The target is a DUF302 domain-containing protein from Actinomycetes.

Target sequence: MAATDIDVTDYTAQRFVIPADAPFADLRQRYEEAVPPADLSAFVDLANRGGKWEDVLTLTDTEAPYGFLNYGAVVAQPVMGVAGDAAPCVTYLMGNHTIAQRMFHHNPLALAYAPLRTAIAADSDDGPARFSIEQPSKAFASFDNDRIAAVGVELDRKVATLLDHLRLPVPPELTA

Starting minibinder sequence: DDWREEYREEFRELVEEFEEAMAEAEEEADDDDEDARKIANRRYAVGQMIFQFAFADTEIMMKRIVENLRRFLASR

Structure prediction before any mutation:
């Protein structure tokens, strides 16, 4: 491919919207307990003290019981409420830098799709909530790299484990 | 509701303590690229916590982020 060409890749994404038998606040609490905030400072301390990758792996396993950390969240209500839109919604960047490293090693642009995007929303505070996520393996398969694609399939299975823990229906595509 | 304002106040105080610690570290640093990089990395990590805290509005989230910063300051 010539150095001046734009590389265009088409791929089919699959987005799940998964119903919960719980209101927004309850699902949000379950999710945030299972997916704790990433503590970047602990990794910075390791790096500054000459820590090795094995130390990063051990620390991450301790911090991420279901394999995922929360790298950021945006709560919609403060701003959307100004427009009169009262539906509760929070979005998250959910990931794990030790898993991401196995893709980054082969292609750093895989991180355009890591961390994963997740959301919790409901039509009202009292109604049932929904959890939304795109299937990880679809995007990662698009990098034409078997090692990156394999990590994508692994992430599908980790998402399935998280959903099961949250008592949410698990799409069968995540375990195929 | 009182927990929300308590965590906000504690977080602000911890950030101020961090800024004082970084000023001291900058004064003690040698002209060594490694020392400068370590300070920059610590500033980046706390910047991430400030970003996370700005959008936290549950007790579990606010508590966990405050605990992370408290632990970070204790480690120096």
């Amino acid at each position: 491919m010539a150095a001046t060409d734009i590389d265009v890749t088409d791929y089919t994404a699959q987005r799940f919207v998964i119903p919960a038998d719980a209101p927004f606040a309850d699902l949000r609490q379950r999710y945030e307990e299972a997916v704790p905030p990433a503590d970047l400072s602990a990794f910075v301390d390791l790096a500054n003290r000459g820590g090795k990758w094995e130390d990063v792996l051990t620390l991450t396993d301790t911090e991420a019981p279901y394999g995922f950390l929360n790298y950021g969240a945006v709560v919609a209500q403060p701003v959307m409420g100004v427009a009169g839109d009262a539906a509760p919604c929070v979005t998250y960047l959910m990931g794990n830098h030790t898993i991401a490293q196995r893709m980054f090693h082969h292609n750093p642009l895989a991180l355009a799709y890591a961390p994963l995007r997740t959301a919790i929303a409901a039509d009202s505070d009292d109604g049932p909530a929904r959890f939304s996520i795109e299937q990880p393996s679809k995007a990662f398969a698009s990098f034409d790299n078997d090692r990156i694609a394999a990590v994508g399939v692994e992430l599908d299975r980790k998402v399935a484990t998280l959903l099961d823990h949250l008592r949410l229906p698990v799409p069968p595509e995540l375990t195929a | 509701d009182d927990w929300r304002e308590e965590y906000r106040e504690e977080f602000r105080e911890l950030v101020e303590e961090f800024e004082e610690a970084m000023a001291e570290a900058e004064e003690e640093a040698d002209d060594d690229d490694e020392d400068a990089r370590k300070i920059a990395n610590r500033r980046y990590a706390v910047g991430q916590m400030i970003f996370q805290f700005a959008f936290a509005d549950t007790e579990i989230m606010m508590k966990r982020i405050v605990e992370n910063l408290r632990r970070f300051l204790a480690s120096r």

All structures and outcomes described here are computed predictions, not measurements.

## Round 1

In p.Ala45Val + p.Gln48Arg, both mutations fall in binder helix 2, where Ala45 rests against target Ser41, and Gln48 contacts target Leu40 and hydrogen-bonds to the Tyr71 backbone. Following these mutations, predicted binding is reduced, and the starting design remains the parent. The variant cannot be placed reliably on the target. Either larger side chain may crowd the interface.

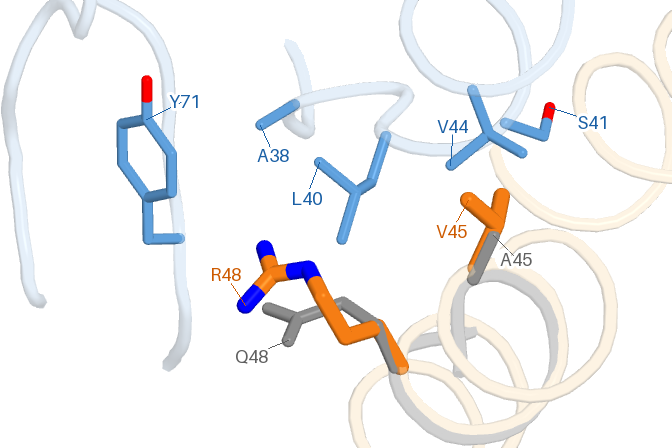
Binder p.Ala45Val + p.Gln48Arg is overlaid on the parent's pose, with old side chains gray, new ones orange, and target Ala38, Leu40, Ser41, Val44 and Tyr71 blue. The close-ups each come from a single predicted structure, whose polar contacts are dashed; a bond that most other predictions lack is treated as absent in the text.

## Round 2

The pair p.Ala45Leu + p.Phe55Ile replaces the alanine beside target Ser41 and a helix 2 phenylalanine lying against target Ala73. Judged against the parent, the variant's predicted hold is looser, and it is dropped. No dependable binding geometry emerges. Leucine may be too bulky at position 45, although its effect is not isolated.

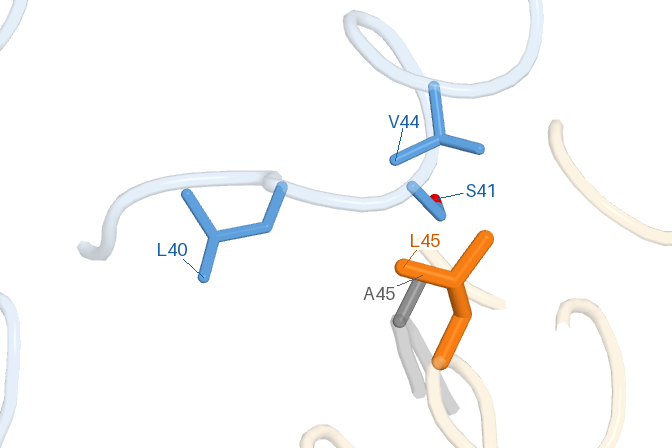
Binder p.Ala45Leu is shown with target Leu40, Ser41 and Val44.

## Round 3

With p.Arg42Tyr + p.Asn68Gln, the binder exchanges a helix 2 arginine salt-bridged to target Asp45 and a helix 3 asparagine touching target Asp39. As a result, predicted affinity increases, and the variant becomes the parent.

Tyr42 lies along target Val44, Asp45 and Asn48 and hydrogen-bonds to Asp45. Gln68 keeps the Asp39 contact and bonds to the target's Pro37 backbone. Hydrogen bonds also appear from binder Asn41 to target Asn48 and from binder Arg64 to the target's Glu33 backbone, while binder Gln52, Phe72 and Ser75 lose contacts. The ring's broad surface, glutamine's longer reach, or both may account for the gain.

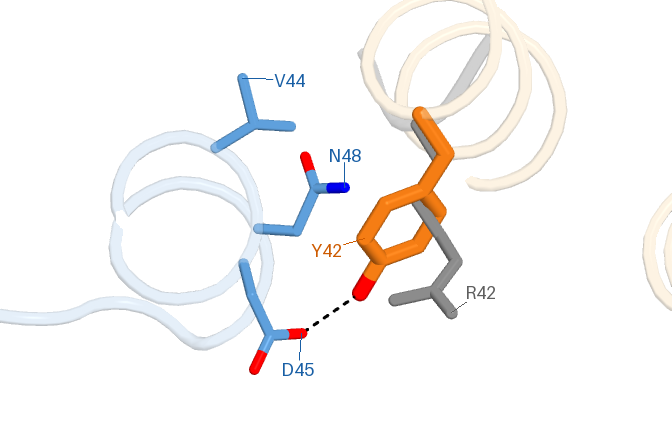
Binder p.Arg42Tyr is shown with target Val44, Asp45 and Asn48.

## Round 4

This round evaluates p.Phe51Ala + p.Arg64Trp. Phe51 in helix 2 only grazes target Val74, while Arg64 in helix 3 bonds to the backbone of target Glu32 and Glu33 and lies against Pro36 and Pro37. This binder is predicted to bind more weakly than the parent and is discarded. Its placement is uncertain, but tryptophan probably cannot reproduce arginine's hydrogen bonding to the backbone.

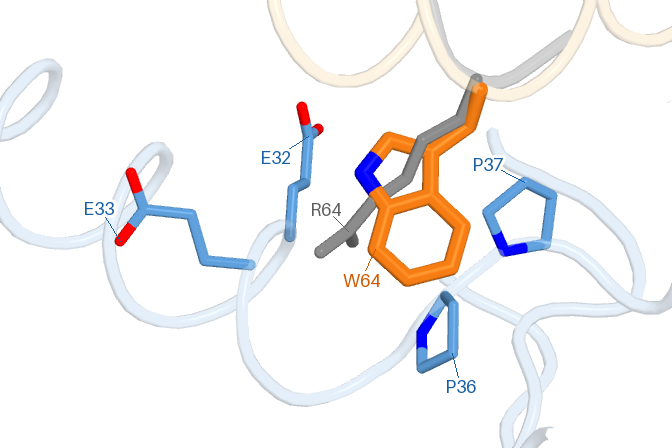
Binder p.Arg64Trp is shown with target Glu32, Glu33, Pro36 and Pro37.

## Round 5

The single mutation p.Phe55Gln removes a helix 2 ring that now covers target Ala73, Val74 and Val75. Following this change, modelled binding is enhanced, and Gln55 is carried forward. The glutamine merely brushes those strand residues and target Arg28, so the contacts do not explain the gain.

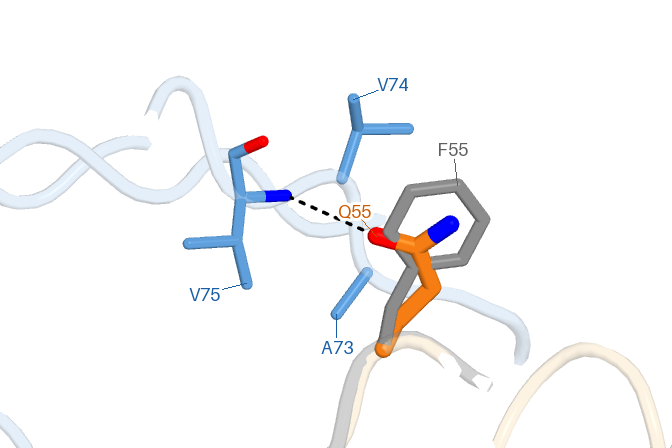
Binder p.Phe55Gln is shown with target Ala73, Val74 and Val75.

## Round 6

The pair p.Ala45Lys + p.Arg76Lys alters the alanine nestled against target Leu40, Ser41 and Val44, and the binder's terminal arginine, near the likewise positive target Arg49. Compared with the parent, the variant's computed hold is far looser, and it is rejected. No reliable pose is obtained. A long, charged side chain in alanine's snug, largely nonpolar site is a plausible cause.

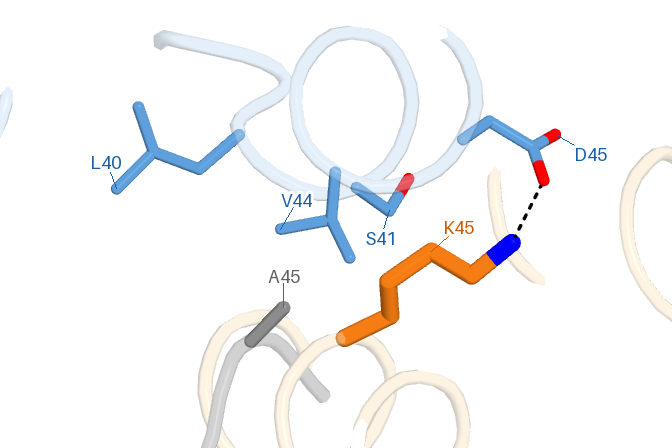
Binder p.Ala45Lys is shown with target Leu40, Ser41, Val44 and Asp45.

## Round 7

In p.Lys38Tyr + p.Ile60His, the original helix 2 lysine contacts and hydrogen-bonds to target Asn48, and the helix 3 isoleucine skims target Glu32 and Glu33. With these mutations, expected affinity decreases, so the parent stands. Tyr38 touches Asn48 without hydrogen bonding. His60 sits more closely against the glutamates, but binder Arg64 loses its bond to target Glu32 and its contact with Pro36. The lost hydrogen bonds may outweigh the added packing.

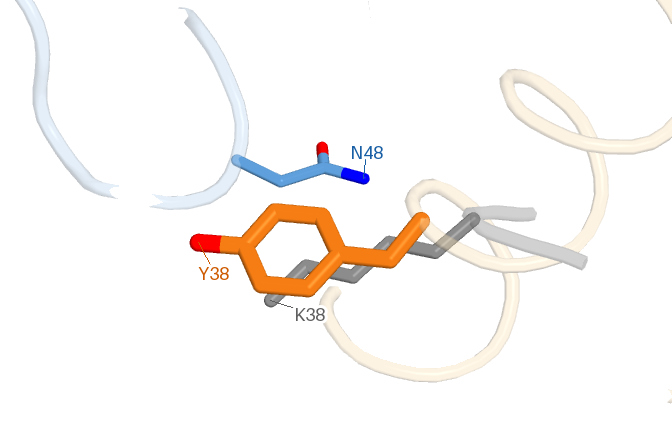
Binder p.Lys38Tyr is shown with target Asn48.

## Round 8

The variant evaluated is p.Glu17Arg + p.Met49Gln. Glu17 in helix 1 has no persistent target contact, and Met49 in helix 2 leans on target Ser41. This binder is predicted to bind far more strongly than the parent and replaces it. Gln49 hydrogen-bonds to Ser41, binder Ile60 settles against target Glu33, and Arg17 stays out of the interface. A polar partner for the serine hydroxyl is the likeliest explanation, though neither mutation is tested alone.

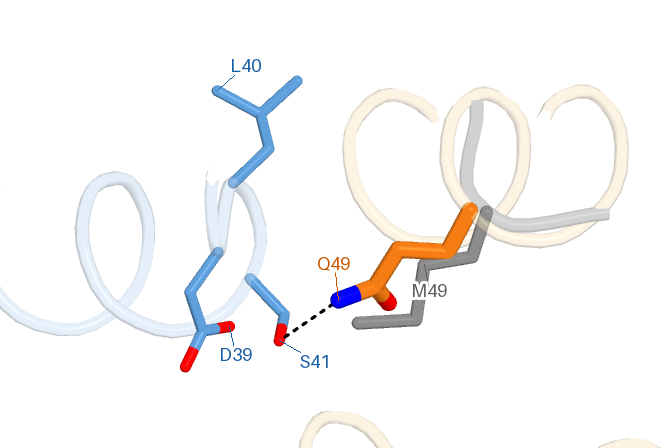
Binder p.Met49Gln is shown with target Asp39, Leu40 and Ser41.

## Round 9

The mutations p.Phe11Leu + p.Ala36Leu affect residues in helices 1 and 2 that make no lasting target contact. Following them, predicted binding is enhanced, and both are kept. Neither leucine engages the target, but binder Gln49 gains a hydrogen bond to target Asp39 and closer contact with Ser41. The effect is presumably indirect, perhaps through adjusted packing of the binder's helices.

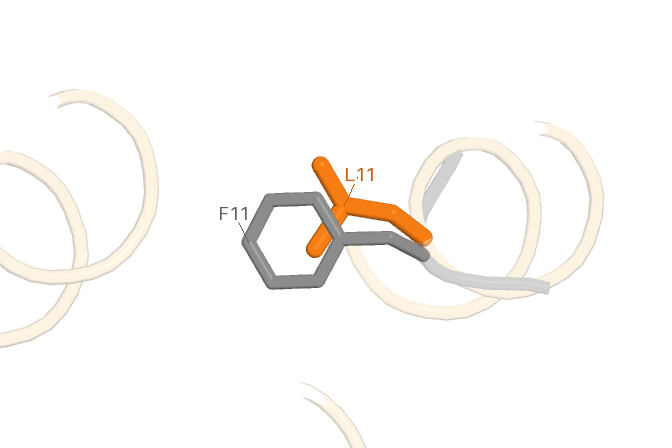
Binder p.Phe11Leu is shown, with no target residue near enough to draw.

## Round 10

In p.Val46Ser + p.Phe72Asn, the outgoing helix 2 valine lightly touches target Ser41, and the helix 3 phenylalanine rests on target Ser41 and Asp45. Relative to the parent, the variant's modelled hold is far looser, and it is dropped.

Ser46 remains marginal, while Asn72 bonds to target Asp39 and Ser41 and touches Ala42. Binder Tyr42 and Gln49 also gain contacts around Ser41. However, Tyr42 loses target Val44 and its bond to Asp45, and binder Asn41 releases target Asn48. The new interactions apparently do not compensate for these losses and the missing ring.

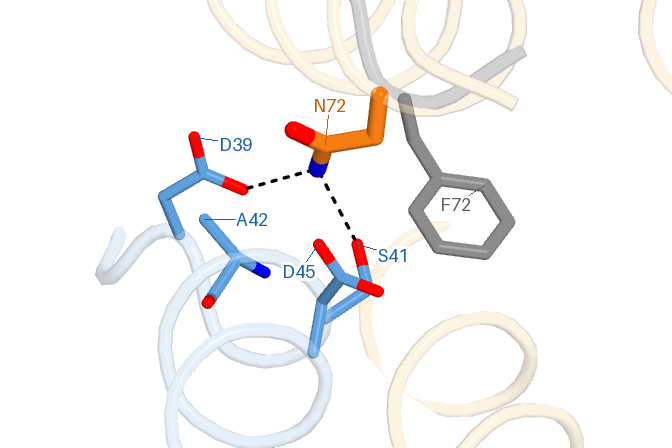
Binder p.Phe72Asn is shown with target Asp39, Ser41, Ala42 and Asp45.

## Round 11

The pair p.Tyr42Phe + p.Ala45Val removes the hydroxyl bonded to target Asp45 and enlarges the residue facing target Leu40, Ser41 and Val44. As a result, predicted affinity decreases sharply, and the parent is retained. Both new side chains keep the same neighbours, but the Asp45 hydrogen bond disappears, as do those from binder Asn41 to target Asn48 and binder Gln49 to target Asp39. The missing hydroxyl, valine's bulk, or both may unsettle this network.

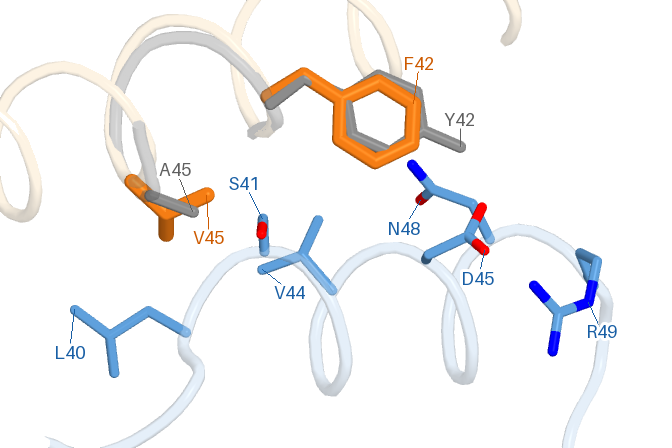
Binder p.Tyr42Phe + p.Ala45Val is shown with target Leu40, Ser41, Val44, Asp45, Asn48 and Arg49.

## Round 12

This round evaluates p.Gln49Leu + p.Arg76Tyr. Gln49 bonds to target Asp39 and Ser41, and Arg76 forms a salt bridge with target Asp45 near Arg49. This binder is expected to bind far more weakly than the parent and is not kept. Leu49 only skims target Ala38, Leu40 and Ser41, and Tyr76 grazes Arg49. Binder Tyr42 and Gln52 lose contact with target Val44 and Gly72, respectively. Lost polar interactions probably underlie the decline.

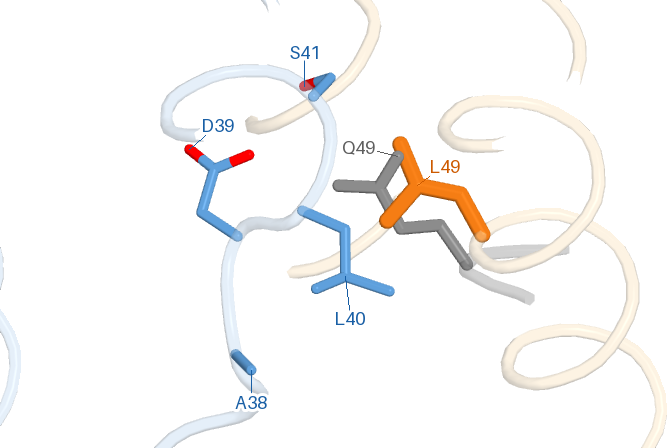
Binder p.Gln49Leu is shown with target Ala38, Asp39, Leu40 and Ser41.

## Round 13

In p.Asn41Ser + p.Arg76Tyr, the same terminal mutation accompanies replacement of the helix 2 asparagine bonded to target Asn48. Following these changes, predicted binding is essentially unaltered, and the parent stays. Ser41 of the binder preserves the bond, although binder Lys38 loses a backbone bond to Asn48, and Tyr76 again only grazes target Arg49. The terminal salt bridge thus seems dispensable, which points to p.Gln49Leu as the main liability in round 12.

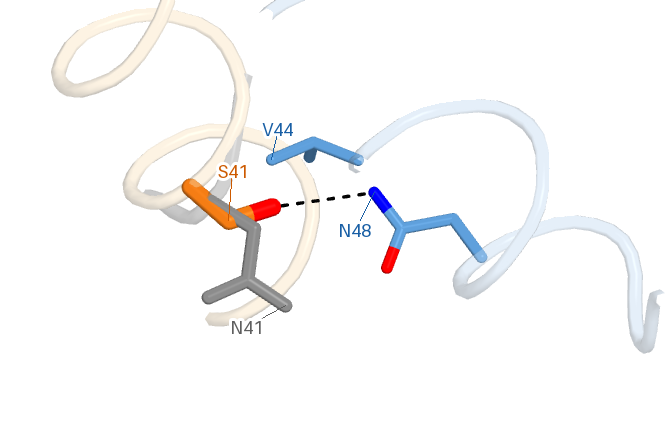
Binder p.Asn41Ser is shown with target Val44 and Asn48.

## Round 14

The pair p.Gln49Ile + p.Gln52Ala replaces two helix 2 amides. Gln49 bonds to target Asp39 and Ser41, while Gln52 lies against target Gly72 and bonds to the Ala73 backbone. Judged against the parent, the variant's predicted hold is far looser, and it is discarded. Its position on the target is unresolved. Neither new side chain can hydrogen-bond, a likely reason for the loss.

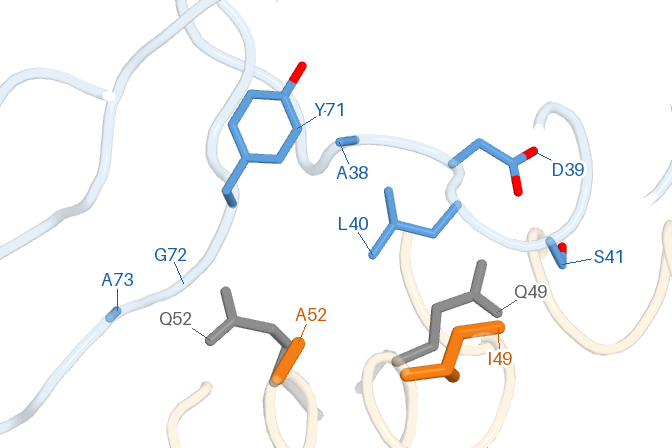
Binder p.Gln49Ile + p.Gln52Ala is shown with target residues including Asp39, Ser41, Gly72 and Ala73.

## Round 15

The mutation p.Asp33Ala removes a helix 2 charge that has no stable target contact. Computed affinity holds at about the parent's level, and the change is not adopted. Ala33 also makes no steady contact, consistent with a position outside the interface.

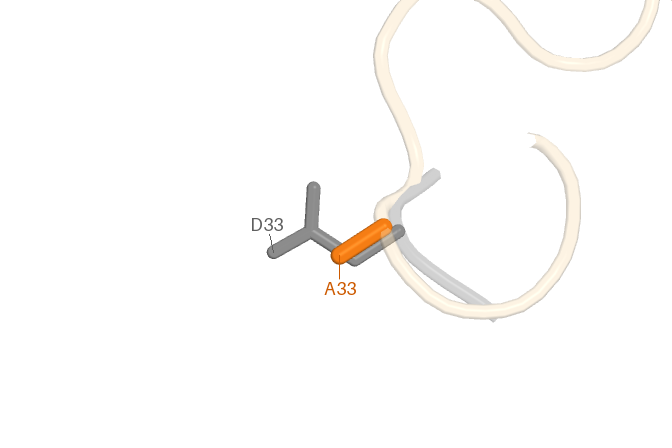
Binder p.Asp33Ala is shown, with no target residue within drawing range.

## Round 16

The variant evaluated is p.Gln52Leu + p.Gln68Arg. These glutamines bond to the target backbone at Ala73 and Pro37, respectively. This binder is predicted to bind far more weakly than the parent, which is retained. No trustworthy pose is available. Leucine cannot supply the side-chain hydrogen bond and arginine may fit poorly, but their contributions cannot be separated.

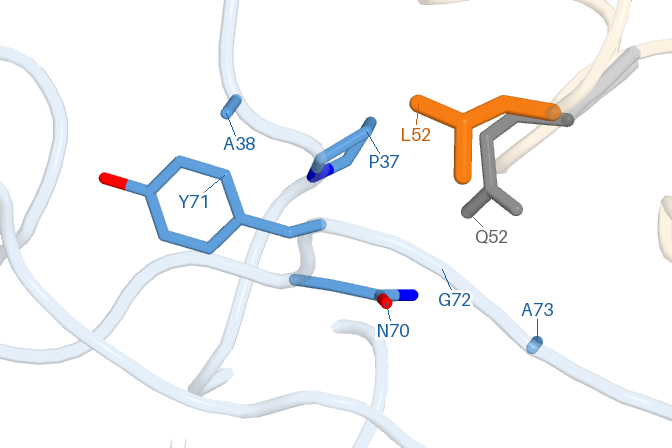
Binder p.Gln52Leu is shown with target Pro37, Ala38, Asn70, Tyr71, Gly72 and Ala73.

## Final design

The best design is the round 9 variant, carrying p.Phe11Leu + p.Glu17Arg + p.Ala36Leu + p.Arg42Tyr + p.Met49Gln + p.Phe55Gln + p.Asn68Gln. Its interface is modelled with confidence, and its predicted binding is far stronger than that of the starting design.

Final sequence: DDWREEYREELRELVERFEEAMAEAEEEADDDDEDLRKIANYRYAVGQQIFQFAQADTEIMMKRIVEQLRRFLASR

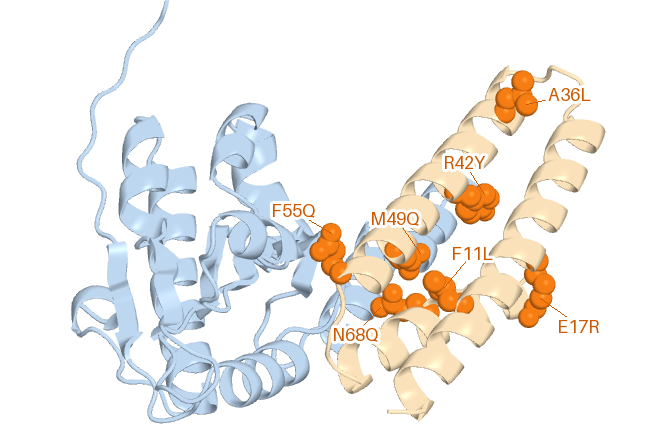
The final complex shows the target in pale blue and the binder in pale orange, with side chains changed from the start as orange spheres.

The predictions favor a small residue at binder position 45 flanked by hydrogen-bonding side chains. On helix 2, Ala45 fits against target Leu40, Ser41 and Val44, Tyr42 offers a ring and a hydroxyl to target Asp45, and Lys38 and Asn41 engage target Asn48, with serine apparently tolerated at binder position 41. Glutamine suits position 49, facing target Asp39 and Ser41, and position 52, facing the target's Ala73 backbone. It is also preferred to phenylalanine at position 55. On helix 3, Arg64 and Gln68 bond to the target backbone, Arg71 pairs with target Asp39, and Phe72 covers target Ser41 and Asp45.

The predictions disfavor larger residues at binder position 45, nonpolar replacements at 49 or 52, and variants lacking the Tyr42 hydroxyl, Lys38, Arg64, Gln68 or the Phe72 ring. These cautions rest on paired mutations, so each remains an inference about the individual position.